Researcher: How can a small helical binder cover exposed hydrophobic side chains while satisfying the polar backbone and basic residues around them? That is the problem posed by this Streptomyces protein containing a ribosomal L7/L12 C-terminal domain.

The target sequence is MSGSKQQIALVTPVAAEVQQEAHAFVADGREAKAVKCLRKATGLGLPEAQAALQLLRSGKALPVDYPQALENLEALDSDLMGELASLLAEGHSVKAVKVLRERMDLSLTSGYRLVKQLEDREAS

The starting 63-residue minibinder is VNHEHLSRRELKRRLYRAVLRRLAADGQAERMSDAEKRAMFLDLFRAFEREGISRNDQAAFFA

Predicted complex (target, then binder):
């Protein structure tokens, strides 16, 4: 599975209950159902949801909310995080969303919500 | 060119439709309530105004 698909999965929140449900489907031998469950909860495409399931099967937790997704983004690419923080400090939130979406190949919703989470963190 | 002469209300309406089209293309339309979609749209519209984003750059944002 491409590293970029796993990166998208690591910055896409999945409620703890949904992660538990996906684990239960895998334990029951229903991998396709687990992927479907993850897709419904996230809006991810099939490749990204398959990467998310493989992360769970390897023992790695997915983020449960946007604060955790943002922590994962910082761990994945601290230089990008610094660029986003700099853009936000300059009042360029729209550009920050565009940069994040282009660099990480994220949906509008994912890119927007991650930048909003960073903006809120920086404001506190 | 017609974009450059639109009223503020018409510009808001077109931006809202662009948001809805992008959300549908991203597989998000059925996962978001109408209220959530409007809140995201209003936040983006306010950011575009506050940050002085040109209409051309607004269109590029959704490309």
């Amino acid at each position: 599975m491409s590293g970029s698909k796993q990166q998208i999965a690591l910055v896409t929140p999945v409620a703890a209950e949904v992660q538990q449900e996906a684990h239960a489907f895998v334990a029951d031998g229903r991998e396709a159902k687990a992927v479907k469950c993850l897709r419904k909860a996230t809006g991810l495409g099939l490749p990204e949801a398959q990467a998310a399931l493989q992360l769970l099967r390897s023992g790695k937790a997915l983020p449960v909310d946007y604060p955790q997704a943002l922590e994962n983004l910082e761990a994945l690419d601290s230089d990008l995080m610094g660029e986003l923080a700099s853009l936000l400090a300059e009042g360029h939130s729209v550009k920050a969303v565009k940069v994040l979406r282009e660099r990480m190949d994220l949906s509008l919703t994912s890119g927007y919500r991650l930048v909003k989470q960073l903006e809120d963190r920086e404001a506190s | 060119v017609n974009h450059e002469h639109l009223s503020r209300r018409e510009l808001k309406r077109r931006l809202y439709r662009a948001v809805l089209r992008r959300l549908a293309a991203d597989g998000q339309a059925e996962r978001m309530s109408d209220a959530e979609k409007r809140a995201m749209f209003l936040d983006l519209f306010r950011a575009f105004e506050r940050e002085g984003i040109s209409r051309n750059d607004q269109a590029a944002f959704f490309a």

Modeller: Every structure and effect on binding here is a prediction, not a measurement. Each design edits the parent sequence, the best binder so far.

Researcher: Binder loop residue Ile53 rests on target Val94. What does Ile53→Phe do?

Modeller: It is computed to be favorable and enters the parent sequence. The ring keeps that contact, while binder Met32, Glu51 and Phe61 gain packing, suggesting a snugger fit.

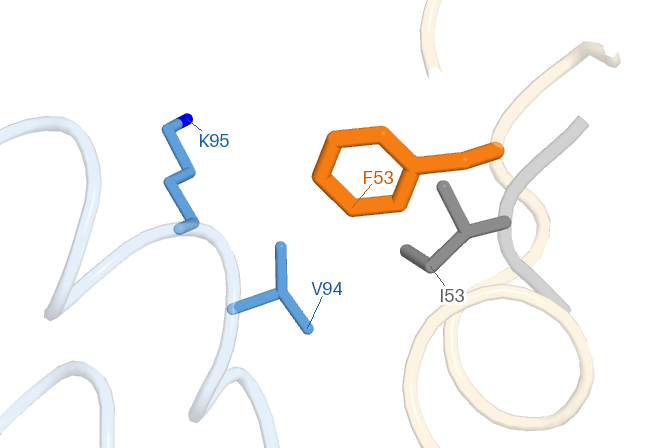
Ile53→Phe near Val94 and Lys95, with the old side chain gray, the new one orange and target residues blue. The close-ups each come from a single predicted structure, whose polar contacts are dashed; the discussion ignores those that don't recur across predictions.

Researcher: Glu51, in the binder's second helix, lies against target Gly91 through Val94, hydrogen-bonding to Ser93's side chain and the Ser93 and Val94 backbone. And Glu51→Thr?

Modeller: That is far inferior by the score. Threonine only grazes Val94, probably too short to make those bonds, and contacts elsewhere loosen.

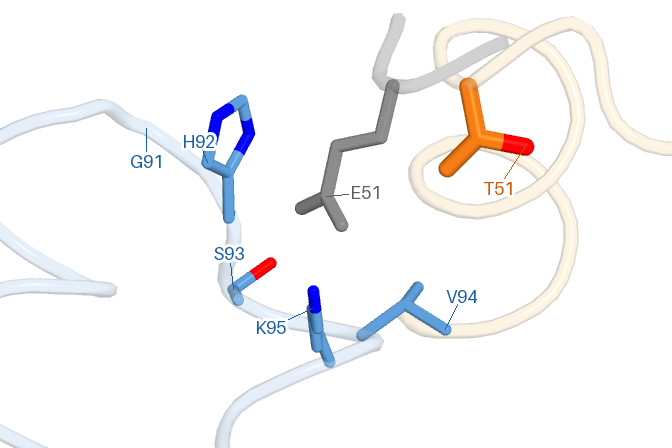
Glu51→Thr beside target Gly91 through Lys95.

Researcher: What about Asp57→Ala, in the third helix, with no steady target contact?

Modeller: It is computed to be neutral and is not kept. Alanine makes no lasting contact either, and some packing lost elsewhere seems to matter little.

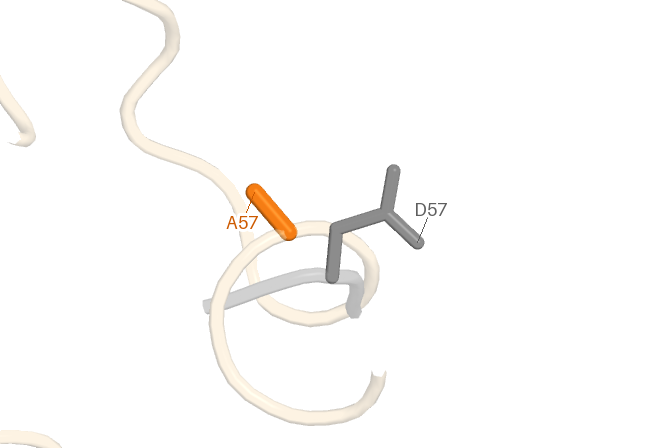
Asp57→Ala, with no target residue nearby.

Researcher: And Leu11→Asn, in the first helix, also off the interface?

Modeller: The score is about level, so the parent sequence stands. Asparagine likewise stays clear of the target.

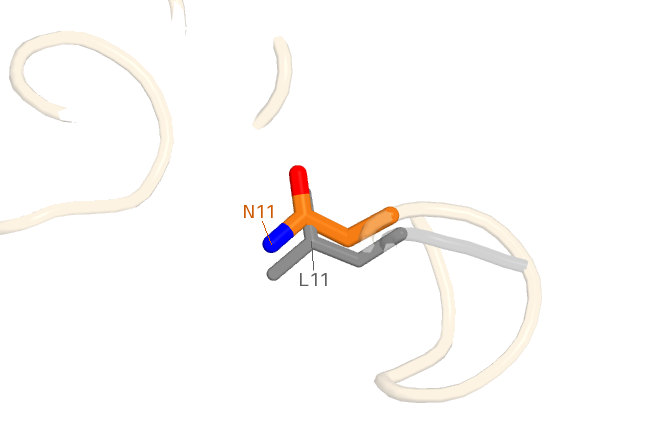
Leu11→Asn, with no target residue in range.

Researcher: What if Glu51→Gly removes the side chain bonded to target Ser93 and Val94?

Modeller: The edit is computed to be strongly unfavorable. Glycine holds no contact, and its flexibility may also weaken the helix.

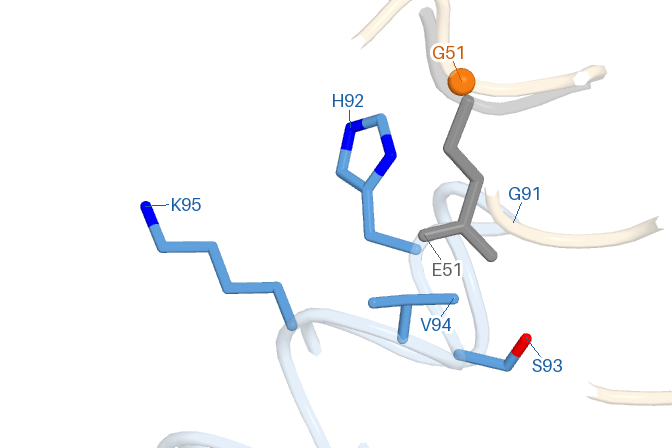
Glu51→Gly beside target Gly91 through Lys95.

Researcher: Second-helix Phe48 touches target Val94, and third-helix Phe62 touches target Leu108. How do Phe48→Tyr and Phe62→Leu fare together?

Modeller: They are far inferior by the score, and the binder's placement becomes uncertain. An added hydroxyl or a lost ring could disturb hydrophobic packing, but their effects cannot be separated.

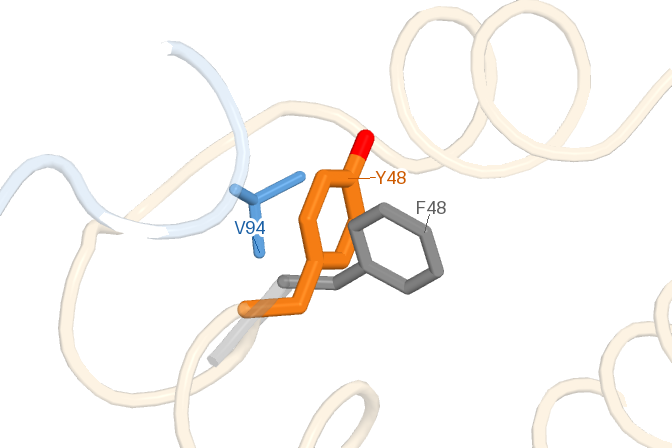
Phe48→Tyr near target Val94.

Researcher: Asp26, in the first helix, meets target Ser107 and hydrogen-bonds to the Leu108 backbone. What follows from Asp26→His?

Modeller: It is computed to be highly unfavorable, with no reliable binding arrangement. A compact carboxylate probably suits that backbone NH better than a bulkier, mostly neutral ring.

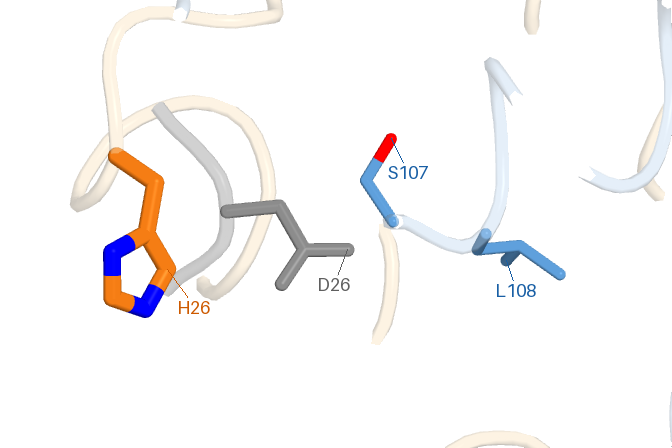
Asp26→His near target Ser107 and Leu108.

Researcher: How does Glu51→Ala do at the site bonded to target Ser93 and Val94?

Modeller: By the score it is much inferior, and the docking is unresolved. Alanine suits helices, so the missing carboxylate is the likelier cause.

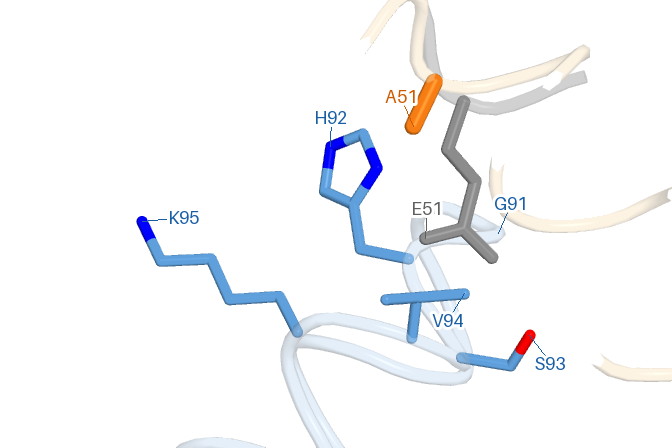
Glu51→Ala beside target Gly91 through Lys95.

Researcher: Second-helix Leu44 leans on target Tyr112, and Phe53 on target Val94. What of Leu44→Phe with Phe53→Asp?

Modeller: The pair is computed to be very unfavorable. Phe44 spreads across target Val94, Val97, Leu108 and Tyr112, while Asp53 loses contact. Crowding or the new charge beside a hydrophobic patch could be responsible.

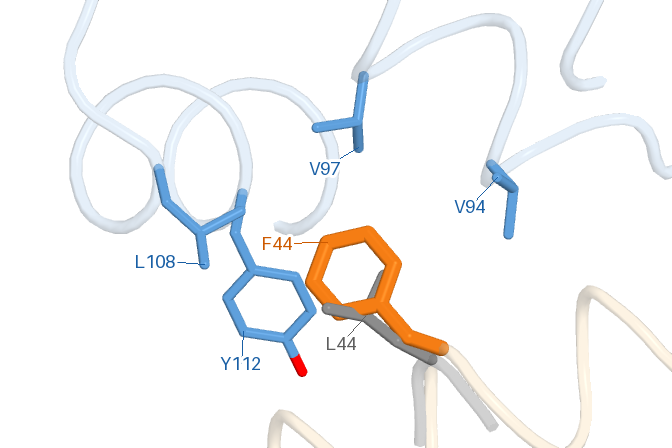
Leu44→Phe among target Val94, Val97, Leu108 and Tyr112.

Researcher: And Glu51→Arg, reversing the charge facing target Ser93 and Val94?

Modeller: That design is inferior by a wide margin in the score, with no trustworthy placement. Arginine donates hydrogen bonds where an acceptor seems needed.

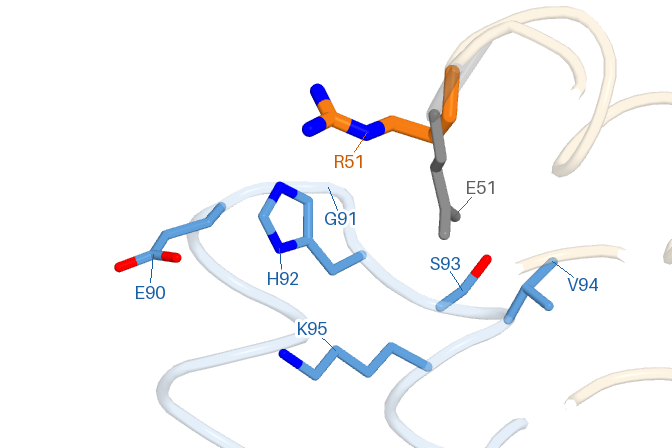
Glu51→Arg beside target Glu90 through Lys95.

Researcher: Third-helix Phe61 covers target Val94, Val97, Lys98 and Leu108, and its backbone bonds to Arg101. What about Phe61→Leu plus Leu44→Ala, at the contact with target Tyr112?

Modeller: Together they are computed to be strongly unfavorable. Leu61 loses hold, Ala44 merely brushes target Val94, and binder Phe48 disengages. Shrinking both probably underfills the interface, despite new bonds from binder Asp26 to target Thr109.

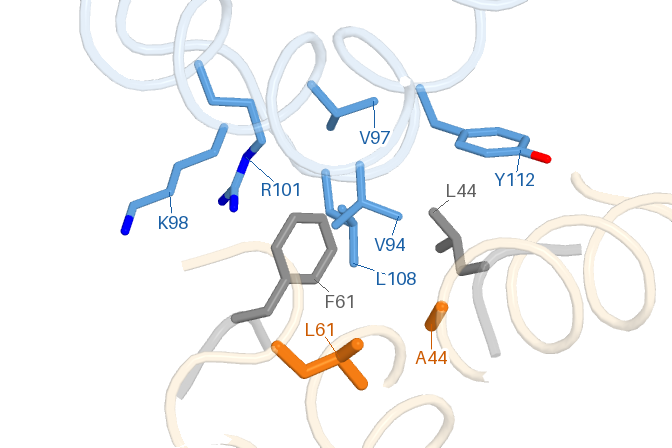
Phe61→Leu and Leu44→Ala near target Val94, Val97, Lys98, Arg101, Leu108 and Tyr112.

Researcher: Glu51→Asp shortens the acid bonded to target Ser93 and Val94 by one methylene. What happens?

Modeller: It is far inferior by the score, and the complex is poorly defined. Charge alone appears insufficient without glutamate's reach.

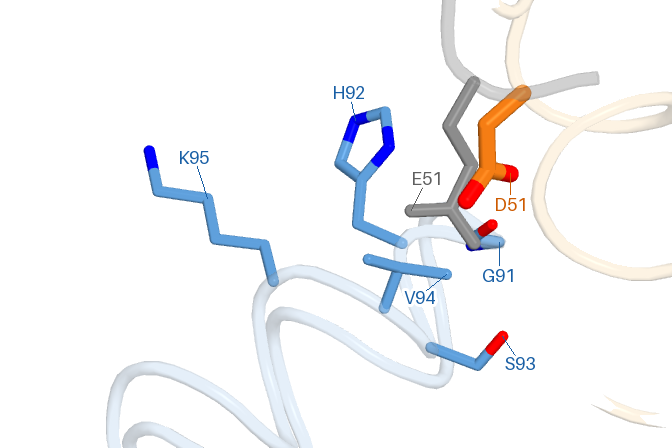
Glu51→Asp beside target Gly91 through Lys95.

Researcher: Val19, in the first helix, has no steady target contact. How about Val19→Phe?

Modeller: The design is superior by the score and becomes the parent sequence. Phe19 reaches target Leu108, plausibly burying more hydrophobic surface, although binder Met32 leaves target Thr109.

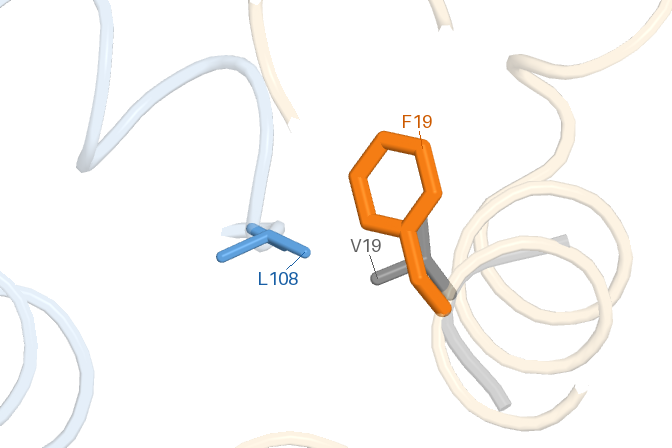
Val19→Phe near target Leu108.

Researcher: Second-helix Asp43 packs against and hydrogen-bonds to target Tyr112, and forms a salt bridge with Lys116. And Asp43→Tyr?

Modeller: It is computed to be unfavorable. Tyrosine bonds to target Ser93 and Glu119 and touches Tyr112 and Lys116, but the salt bridge goes and binder Leu44 slips off Tyr112. The new contacts apparently fail to compensate.

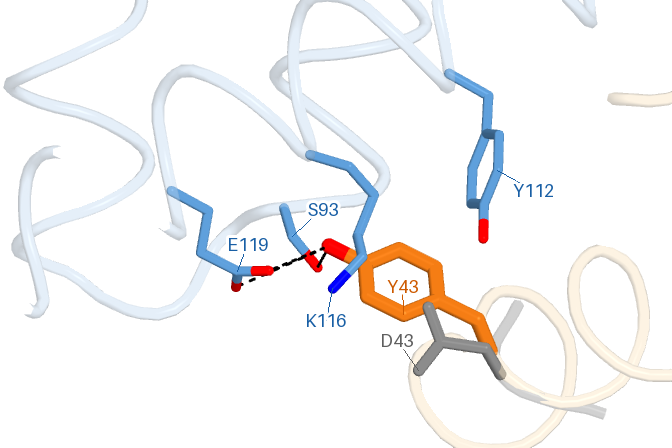
Asp43→Tyr among target Ser93, Tyr112, Lys116 and Glu119.

Researcher: What does Glu51→Ser do, offering target Ser93 and Val94 a hydroxyl in place of the carboxylate?

Modeller: By the score it is inferior. Serine keeps no stable contact, again suggesting that both length and an acidic tip matter.

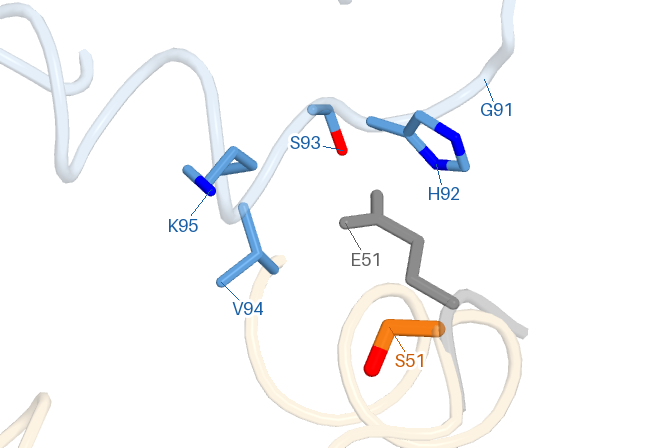
Glu51→Ser beside target Gly91 through Lys95.

Researcher: Neither loop residue Ala29 nor third-helix Ala60 steadily touches the target. What about Ala29→Leu with Ala60→Asp?

Modeller: The pair is computed to make little difference and is not retained. Both new side chains remain off the interface.

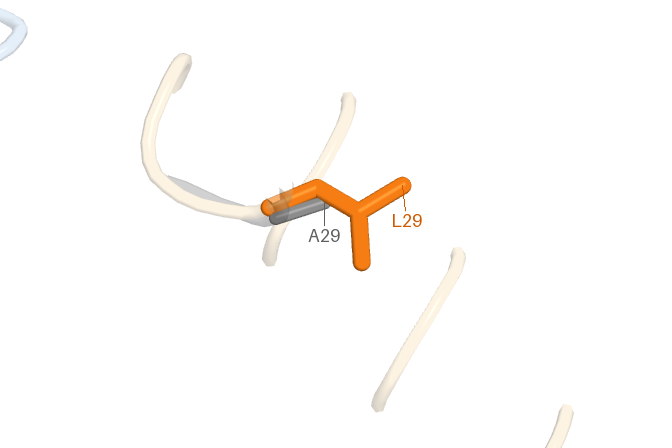
Ala29→Leu, with no target residue nearby.

Researcher: Loop residue Arg31 bonds to the backbone of target Ala41 and Thr42, while second-helix Met40 contacts target Leu108 and Tyr112. How do Arg31→Tyr and Met40→Leu fare?

Modeller: They are computed to be very unfavorable. Tyr31 lies against target Arg39, Lys40 and Gly43 without those bonds, Leu40 keeps only Tyr112, and binder Gln28 switches bonding partners. Losing either arginine's donors or methionine's reach could explain it.

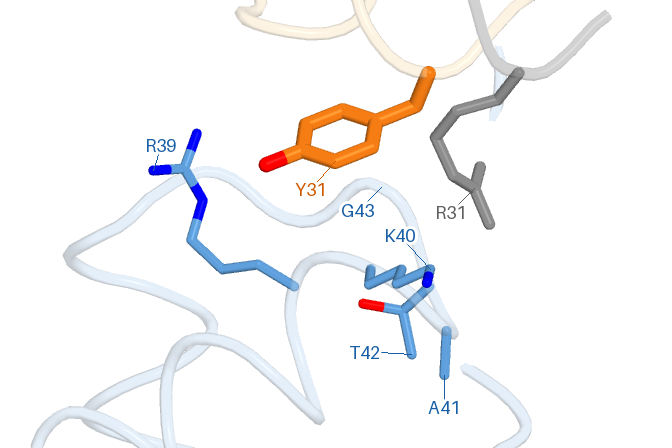
Arg31→Tyr beside target Arg39 through Gly43.

Researcher: Second-helix Leu42 has no steady target contact, and Phe53 now touches target Val94 and Lys95. What comes of Leu42→Asp with Phe53→Ile?

Modeller: This design is superior by the score, and both edits are kept. Asp42 stays off the target, Ile53 touches only Val94, and binder Phe61 loses target Lys98. The contacts do not explain the gain, and neither edit is tested alone.

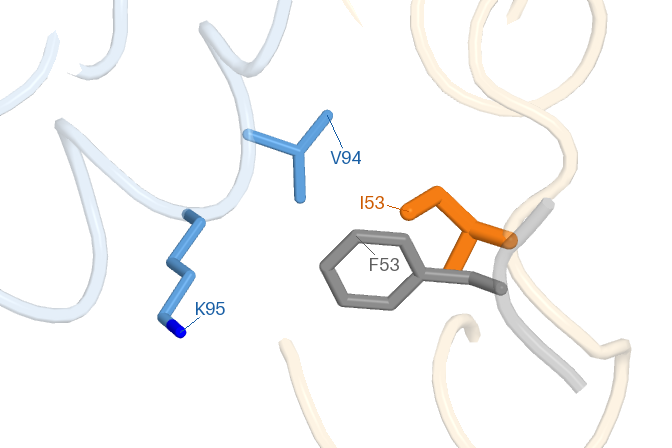
Phe53→Ile near target Val94 and Lys95.

Researcher: Which design is best overall?

Modeller: That one, far superior to the start by the score, with a confidently predicted interface. It carries Val19→Phe and Leu42→Asp, with position 53 back to isoleucine.

Its sequence is VNHEHLSRRELKRRLYRAFLRRLAADGQAERMSDAEKRAMFDDLFRAFEREGISRNDQAAFFA

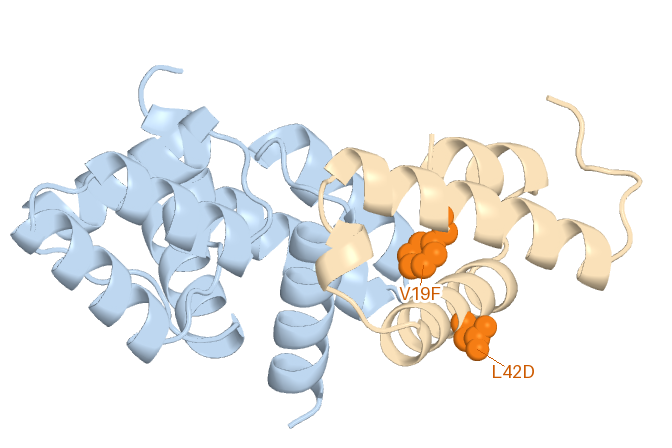
The final complex, with the target pale blue, the binder pale orange and side chains differing from the start as orange spheres.

Researcher: So what does this target want from a binder?

Modeller: The predictions favor hydrophobic cover bordered by precisely placed polar groups. Target Val94, Val97, Leu108 and Tyr112 are covered by binder Phe19, Met40, Leu44, Phe48, Phe61, Phe62 and isoleucine or phenylalanine at 53. Of these, only positions 19 and 53 are tested singly.

At the edges, the predictions favor binder Glu51 against target Ser93 and Val94, Asp26 at the target's Leu108 backbone, and Asp43 beside target Tyr112 and Lys116. Binder Arg31 donates bonds to the target backbone around Thr42, though its evidence comes from a paired edit.

They argue against shortening Glu51 or reversing its charge, swapping Asp26 or Asp43 for the rings tried, and shrinking Leu44 and Phe61 together. Extra contacts appear to be a poor trade when they cost a well-placed carboxylate.